Q: How does a nanobody grip a surface where prolines and aromatic rings lie among acidic side chains and exposed backbone? The target is a bacterial DUF985 domain-containing protein.

Target sequence: MTADEVIALLGLVPHPEGGHFRETFRDPTEVAPGRAASTAIYFLLAKGERSHWHRVDAAEVWHWHGGAPLRLSVAADRATPETVTLGQNLAAGERPQAVVPAHAWQAAESLGDWTLVGCTVAPGFSFETFELAPPDFAP

Starting nanobody: EVQLVESGGGLVQTGGSLRLSCTASGSLADFRSMGWYRQVPGTQYELVAGIDNKGRTGYEDSVKGRFTISRDNAKNTLYLQMNSLKPEDTGMYYCAGGNTKSGKFSWGQGTQVTVSS

Predicted structure:
């Protein structure tokens, strides 16, 4: 399947940080007014796309679902970025799941034609706590 | 590097309309997805709207039904039509997207929108 076919089949829409997404779950239970206990999305990055450096005030778990491996970069405050390769080839050191701690910078790119992941955030995602880094940001 | 330049901002009264433009120095077709962001100084950036190379769109809930994003690859221009403007829409508006040819994220310098009560 191509990236465009996956996007159409799953009803994904453009994400401002890069790529395409669709929220699949928003917990009706709230941990604070207007803040869901958790959220989940599908997220797709195609060849040449990048999820630009961003951070949120909650832990985010990335779950590899299909396509090529994905390079996930994580930079804790003032720390040198570390990378994890998300994928299913365990023998090659790929892992299907990774956690980005709250407030850590994160960025991602597909290592092939496309990658589909799930992203879960708890407490649930809110634009009020989302921060996109300036274009020249490089931790 | 592809440059993105916003224009069309200004001062408008509540209930008014503005049309923002974002012109690319290279080919807009090289951006699979693009979007508009806004920031009130001293706050974090807020997504406003996104659009992809097939015309699929997404909107932040507070602007749904009032704002319309569109793109014209022949003119290398991304648009944001803003109707029924509210003081809460005041901010610096930026266009941005990932360039699939260079692999780089591009981000404009912004255009100011001020909505008076």
């Amino acid at each position: 399947m191509t990236a465009d076919e996956v996007i159409a089949l799953l009803g994904l829409v453009p994400h401002p940080e890069g790529g395409h997404f669709r929220e699949t779950f928003r917990d009706p239970t709230e941990v604070a007014p207007g803040r869901a206990a958790s959220t989940a999305i599908y997220f797709l990055l195609a060849k040449g796309e990048r999820s630009h450096w961003h951070r949120v005030d909650a832990a985010e778990v990335w779950h590899w679902h299909g396509g090529a491996p994905l390079r996930l970069s994580v930079a804790a405050d003032r720390a040198t970025p570390e990378t994890v390769t998300l994928g299913q080839n365990l023998a090659a050191g790929e892992r299907p799941q990774a956690v980005v701690p709250a407030h850590a910078w994160q960025a991602a790119e597909s290592l092939g034609d496309w990658t589909l992941v799930g992203c879960t955030v708890a407490p649930g995602f809110s634009f009020e706590t989302f921060e996109l880094a300036p274009p020249d940001f490089a931790p | 590097e592809v440059q993105l330049v916003e224009s069309g901002g200004g001062l408008v009264q509540t209930g008014g309309s503005l049309r923002l433009s974002c012109t690319a120095s290279g080919s807009l077709a090289d951006f699979r997805s693009m979007g508009w962001y806004r920031q009130v100084p001293g706050t974090q950036y807020e997504l406003v709207a996104g659009i992809d190379n097939k015309g699929r769109t997404g909107y932040e809930d507070s602007v749904k039904g009032r704002f319309t994003i569109s793109r014209d690859n022949a003119k290398n221009t991304l648009y944001l039509q803003m109707n029924s403007l509210k003081p809460e829409d005041t901010g610096m508006y930026y266009c941005a997207g990932g360039n699939t040819k260079s692999g780089k994220f591009s981000w404009g310098q912004g255009t100011q929108v001020t909505v008076s009560s």

A: It has to cover the nonpolar patches while giving partners to the polar groups it takes away from water. All structures and outcomes here are computed from models of the complex rather than measured.

Q: In CDR1, the binder's S33 only grazes the target's P14, H15, G19, H20 and E49. What does S33Y do?

A: Predicted affinity decreases. The variant has no reliable placement on the target, perhaps because the ring is too bulky here.

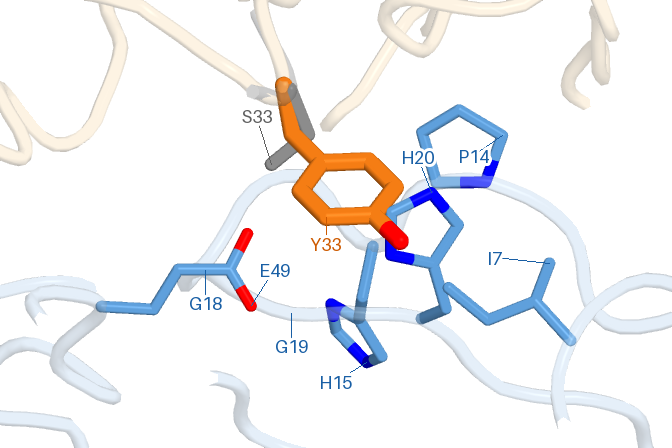
S33Y laid onto the earlier pose near target P14, H15 and H20, with the old side chain gray, the new one orange and target residues blue. The close-ups each come from a single predicted structure, whose polar contacts are dashed; the text follows the consensus of the predictions, so the two can differ.

Q: And S33Q, at the same lightly touching serine?

A: Predicted affinity is about the same, so the starting design stays. The binding geometry is uncertain, leaving no contacts to interpret.

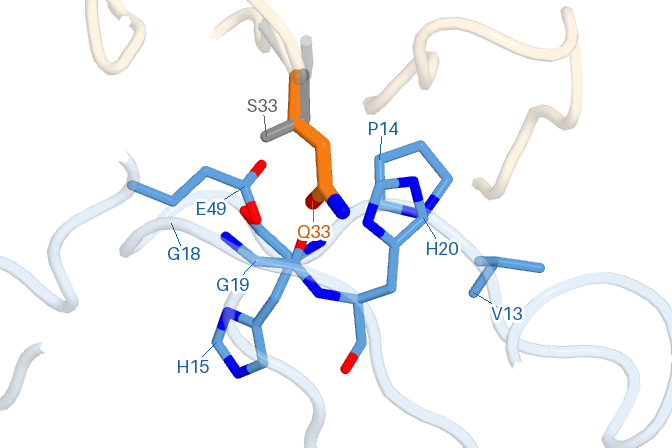
S33Q laid onto the earlier pose near target P14, H15 and G19.

Q: The binder's K54, in CDR2, brushes target D4. What about K54A?

A: There is little change in predicted affinity, and the swap is dropped. Alanine makes no lasting contact, and binder D52 loses its packing against target P14. The lysine seems to contribute little.

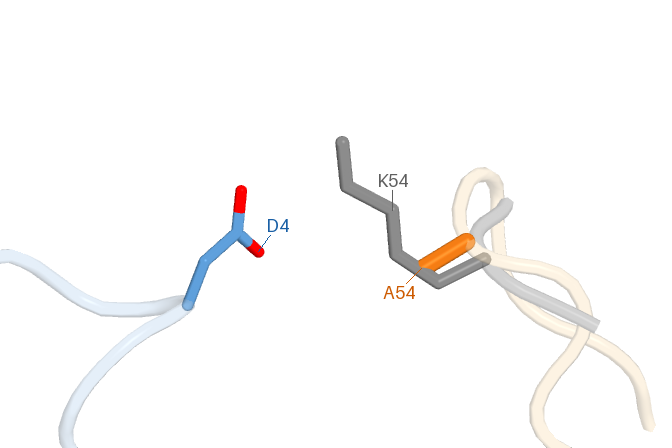
K54A with target D4.

Q: Also in CDR2, G50 just reaches target P14. How does G50V fare?

A: Predicted affinity increases, making this the best design so far. Valine rests against P14, plausibly filling a gap beside the nonpolar proline ring. The binder also shifts, and its Y45 meets target P134 and P135, so the gain may not be wholly local.

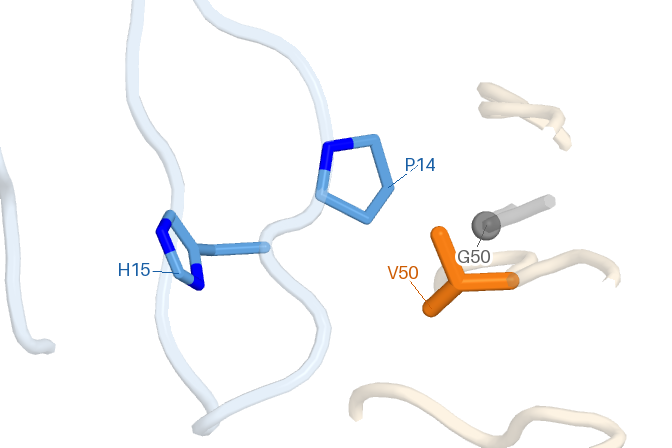
G50V with target P14 and H15.

Q: With that valine against target P14, what follows from V50Y?

A: A large decrease in predicted affinity, so valine stays. No dependable pose emerges, which suggests room for a compact side chain but not an aromatic ring.

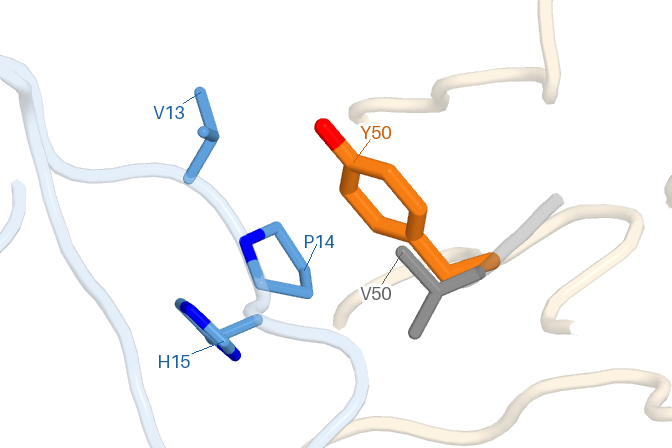
V50Y with target V13, P14 and H15.

Q: Binder S33 now skims target P14, H20 and E49. What does S33N do?

A: Predicted affinity increases sharply, and G50V/S33N becomes the best design so far. Asparagine hydrogen-bonds to the backbone of target H15 and G19, while binder F105 gains contact with target L132. An amide can both donate and accept hydrogen bonds, and this one apparently has the reach to match that backbone.

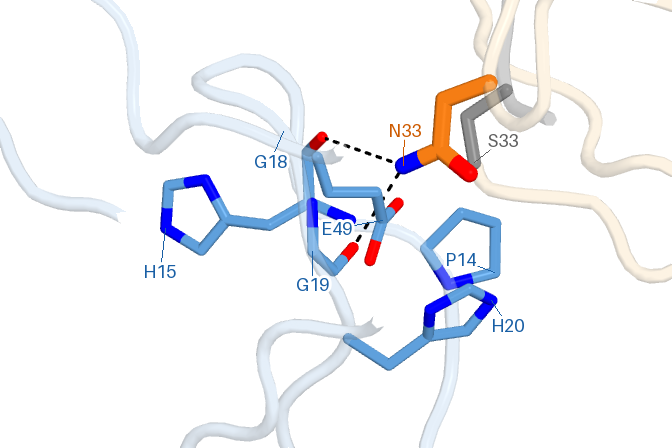
S33N with target P14, H15, G19 and H20.

Q: N53, in CDR2, has no stable contact with the target. What happens with N53W?

A: Predicted affinity decreases steeply, and N53 stays. Tryptophan lies against target H20 and E49, and binder K54 forms a salt bridge with target D4. However, binder R32 loses its own bridge to D4, and binder T100 leaves target G48. The displaced contacts are probably worth more than the new ones.

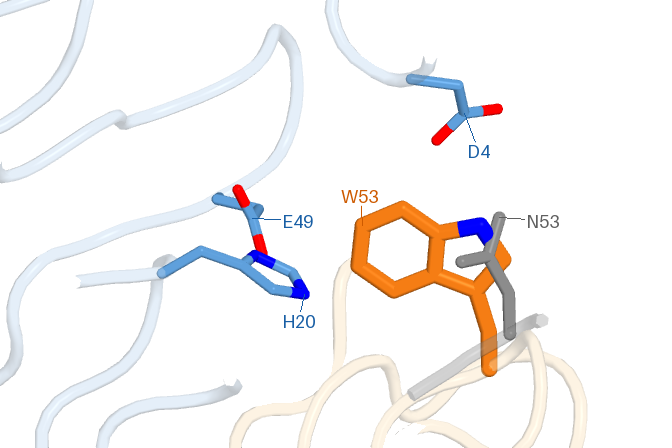
N53W with target D4, H20 and E49.

Q: In CDR3, G103 makes glancing contact with target R50. What about G103S?

A: Predicted affinity holds roughly level, so glycine remains. Serine hydrogen-bonds to the backbone of target G48 and leans on R50, and binder R32 gains contact with target H20. The contacts don't explain why no benefit follows.

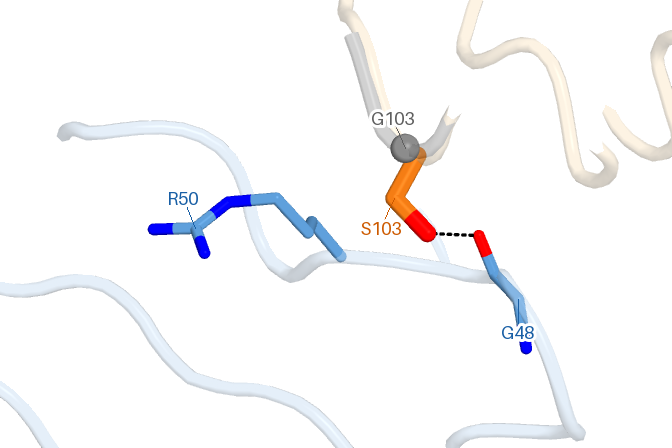
G103S with target G48 and R50.

Q: Binder N33 bonds to the backbone of target H15 and G19. How does N33D compare?

A: It greatly decreases predicted affinity and is set aside. The variant cannot be placed with confidence. Aspartate has nearly the same shape but cannot donate a hydrogen bond, and its charge may be unwelcome near backbone carbonyls and target E49.

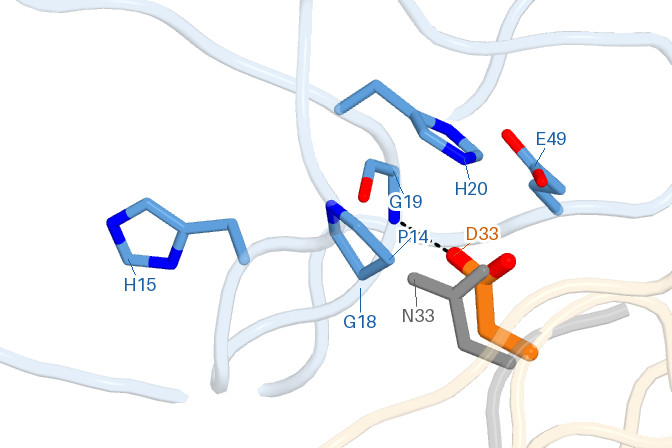
N33D with target H15, G19 and E49.

Q: D52, in CDR2, sits against target P14 and H20 and hydrogen-bonds to that histidine. What does D52E do?

A: Predicted affinity decreases markedly, so aspartate stays. The pose becomes uncertain. Since the charge is unchanged, the extra methylene may carry the carboxylate past its partner or crowd the site.

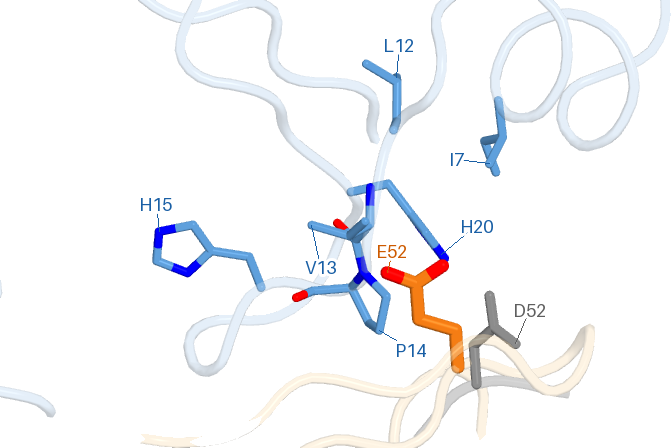
D52E laid onto the earlier pose near target P14 and H20.

Q: Back at binder N33, with its bonds to the backbone of target H15 and G19, what about N33Q?

A: The decrease in predicted affinity is large, and asparagine is retained. No trustworthy arrangement appears. Glutamine keeps the amide but probably holds it too far out, consistent with its earlier failure to improve on serine.

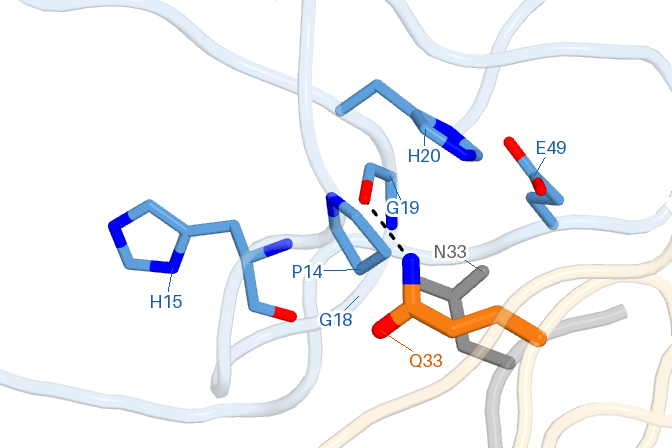
N33Q with target H15, G18 and G19.

Q: R32, in CDR1, forms a salt bridge with target D4 and lies against E49. What comes of R32K?

A: Predicted affinity decreases strongly, so arginine stays. Lysine still touches E49, but the bridge to D4 is gone. Arginine's longer reach and broad guanidinium group likely matter beyond the positive charge.

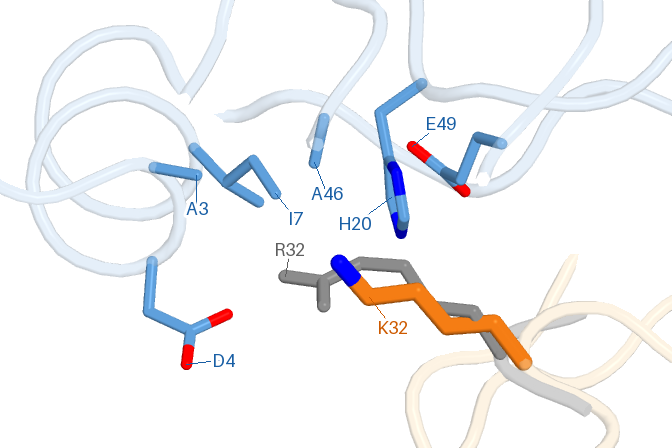
R32K with target D4 and E49.

Q: G58, in CDR2, hardly meets target P14. How does G58M fare?

A: Predicted affinity increases, and the swap joins G50V/S33N in the best design so far. Methionine settles against target V13, F21 and F127, and binder V50 gains contact with target P16. The flexible, nonpolar chain seems to cover a hydrophobic patch that glycine cannot reach.

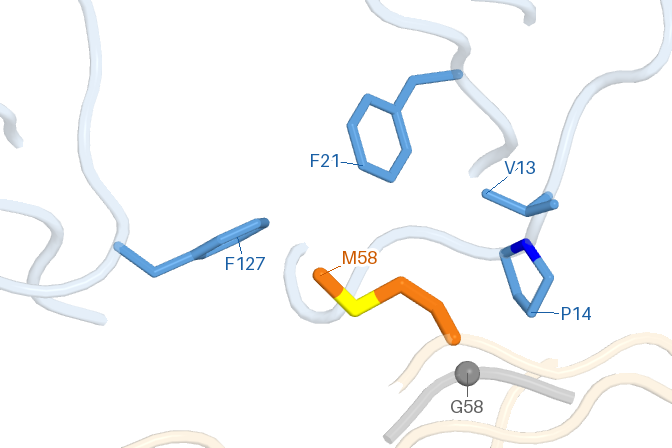
G58M with target V13, P14, F21 and F127.

Q: Binder D52 still contacts target P14 and hydrogen-bonds to H20. What about D52L?

A: This brings a steep decrease in predicted affinity and is discarded. The variant finds no convincing pose. Leucine branches like aspartate but cannot make the hydrogen bond, so polarity appears to count here along with length.

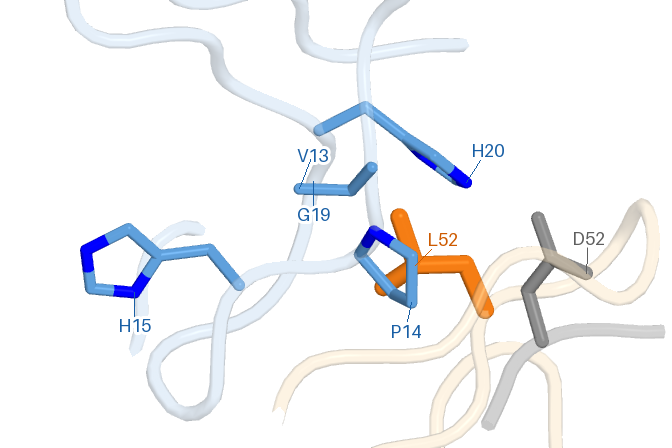
D52L laid onto the earlier pose near target P14 and H20.

Q: T57, in CDR2, lightly touches target V13 and P14. What does T57S do?

A: Predicted affinity hardly moves, and threonine stays. Serine grazes the same residues, suggesting that the methyl group does little.

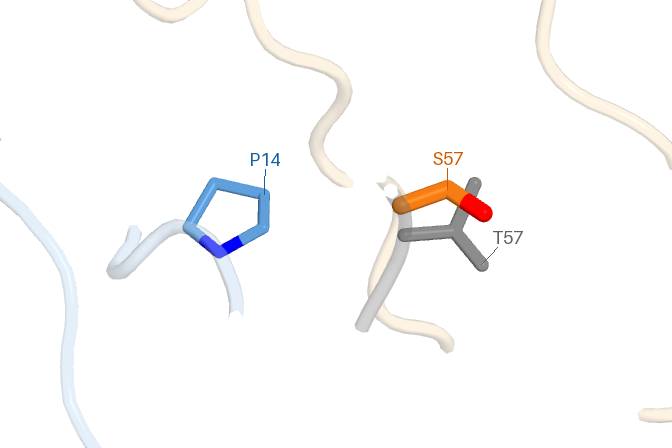
T57S with target P14.

Q: Its neighbor R56 now has a salt bridge to target D4 and rests on I7. And R56T?

A: The variant is about even in predicted affinity and is not carried forward. Threonine contacts target V13 and P14 instead, and binder Y45 picks up target P135. These contacts may offset the lost ones, or this bridge may matter less than the one from R32.

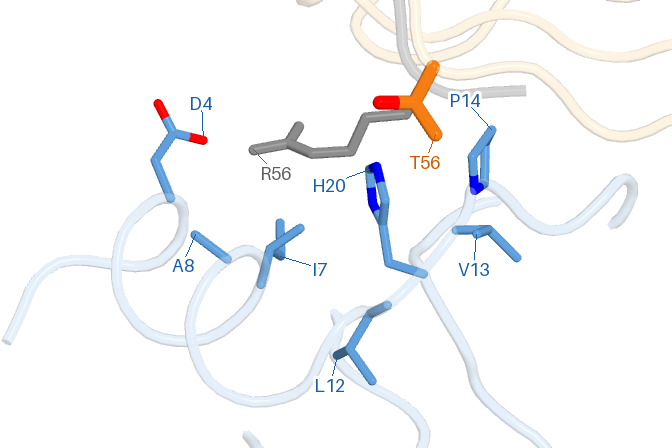
R56T with target D4, I7, V13 and P14.

Q: Where does that leave the design?

A: The overall best is S33N/G50V/M58 in place of the starting residues, built from the swaps G50V, S33N and G58M. Its predicted affinity is far above that of the start, and its interface is modelled with confidence.

Final nanobody: EVQLVESGGGLVQTGGSLRLSCTASGSLADFRNMGWYRQVPGTQYELVAVIDNKGRTMYEDSVKGRFTISRDNAKNTLYLQMNSLKPEDTGMYYCAGGNTKSGKFSWGQGTQVTVSS

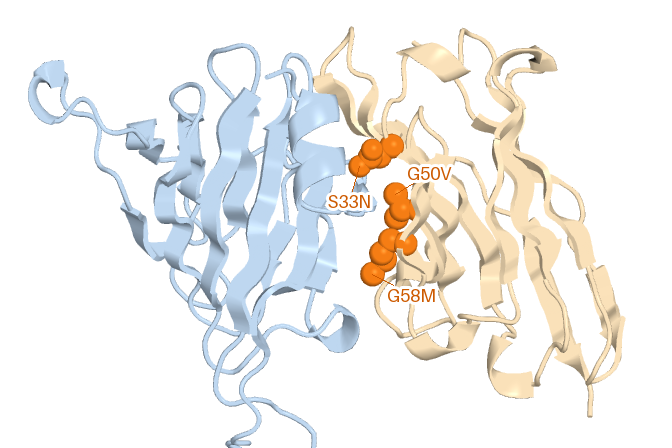
The whole final complex, with the target pale blue, the binder pale orange and the side chains that differ from the start as orange spheres.

Q: What does this target want from a binder?

A: The predictions favor closely fitted polar groups: asparagine at binder position 33 for the backbone of target H15 and G19, aspartate at 52 for target H20, and arginine at 32 for target D4 and E49. Beside these, they favor a compact nonpolar side chain at 50, over target P14 to P16, and methionine at 58, against target V13, F21 and F127. The binder's framework residues Y37, Q44, L47 and W107, with T100 and F105 in CDR3, also line the modelled interface, though no swap tests them. Binder positions 54, 56, 57 and 103 tolerate the swaps tried without gaining from them.

The predictions disfavor large aromatic rings at binder positions 33, 50 and 53, a nonpolar replacement for D52, and new contacts that cost R32 its bridge to target D4. At 32, 33 and 52, even close chemical relatives sharply decrease predicted affinity, so both reach and hydrogen-bonding pattern appear to need preserving.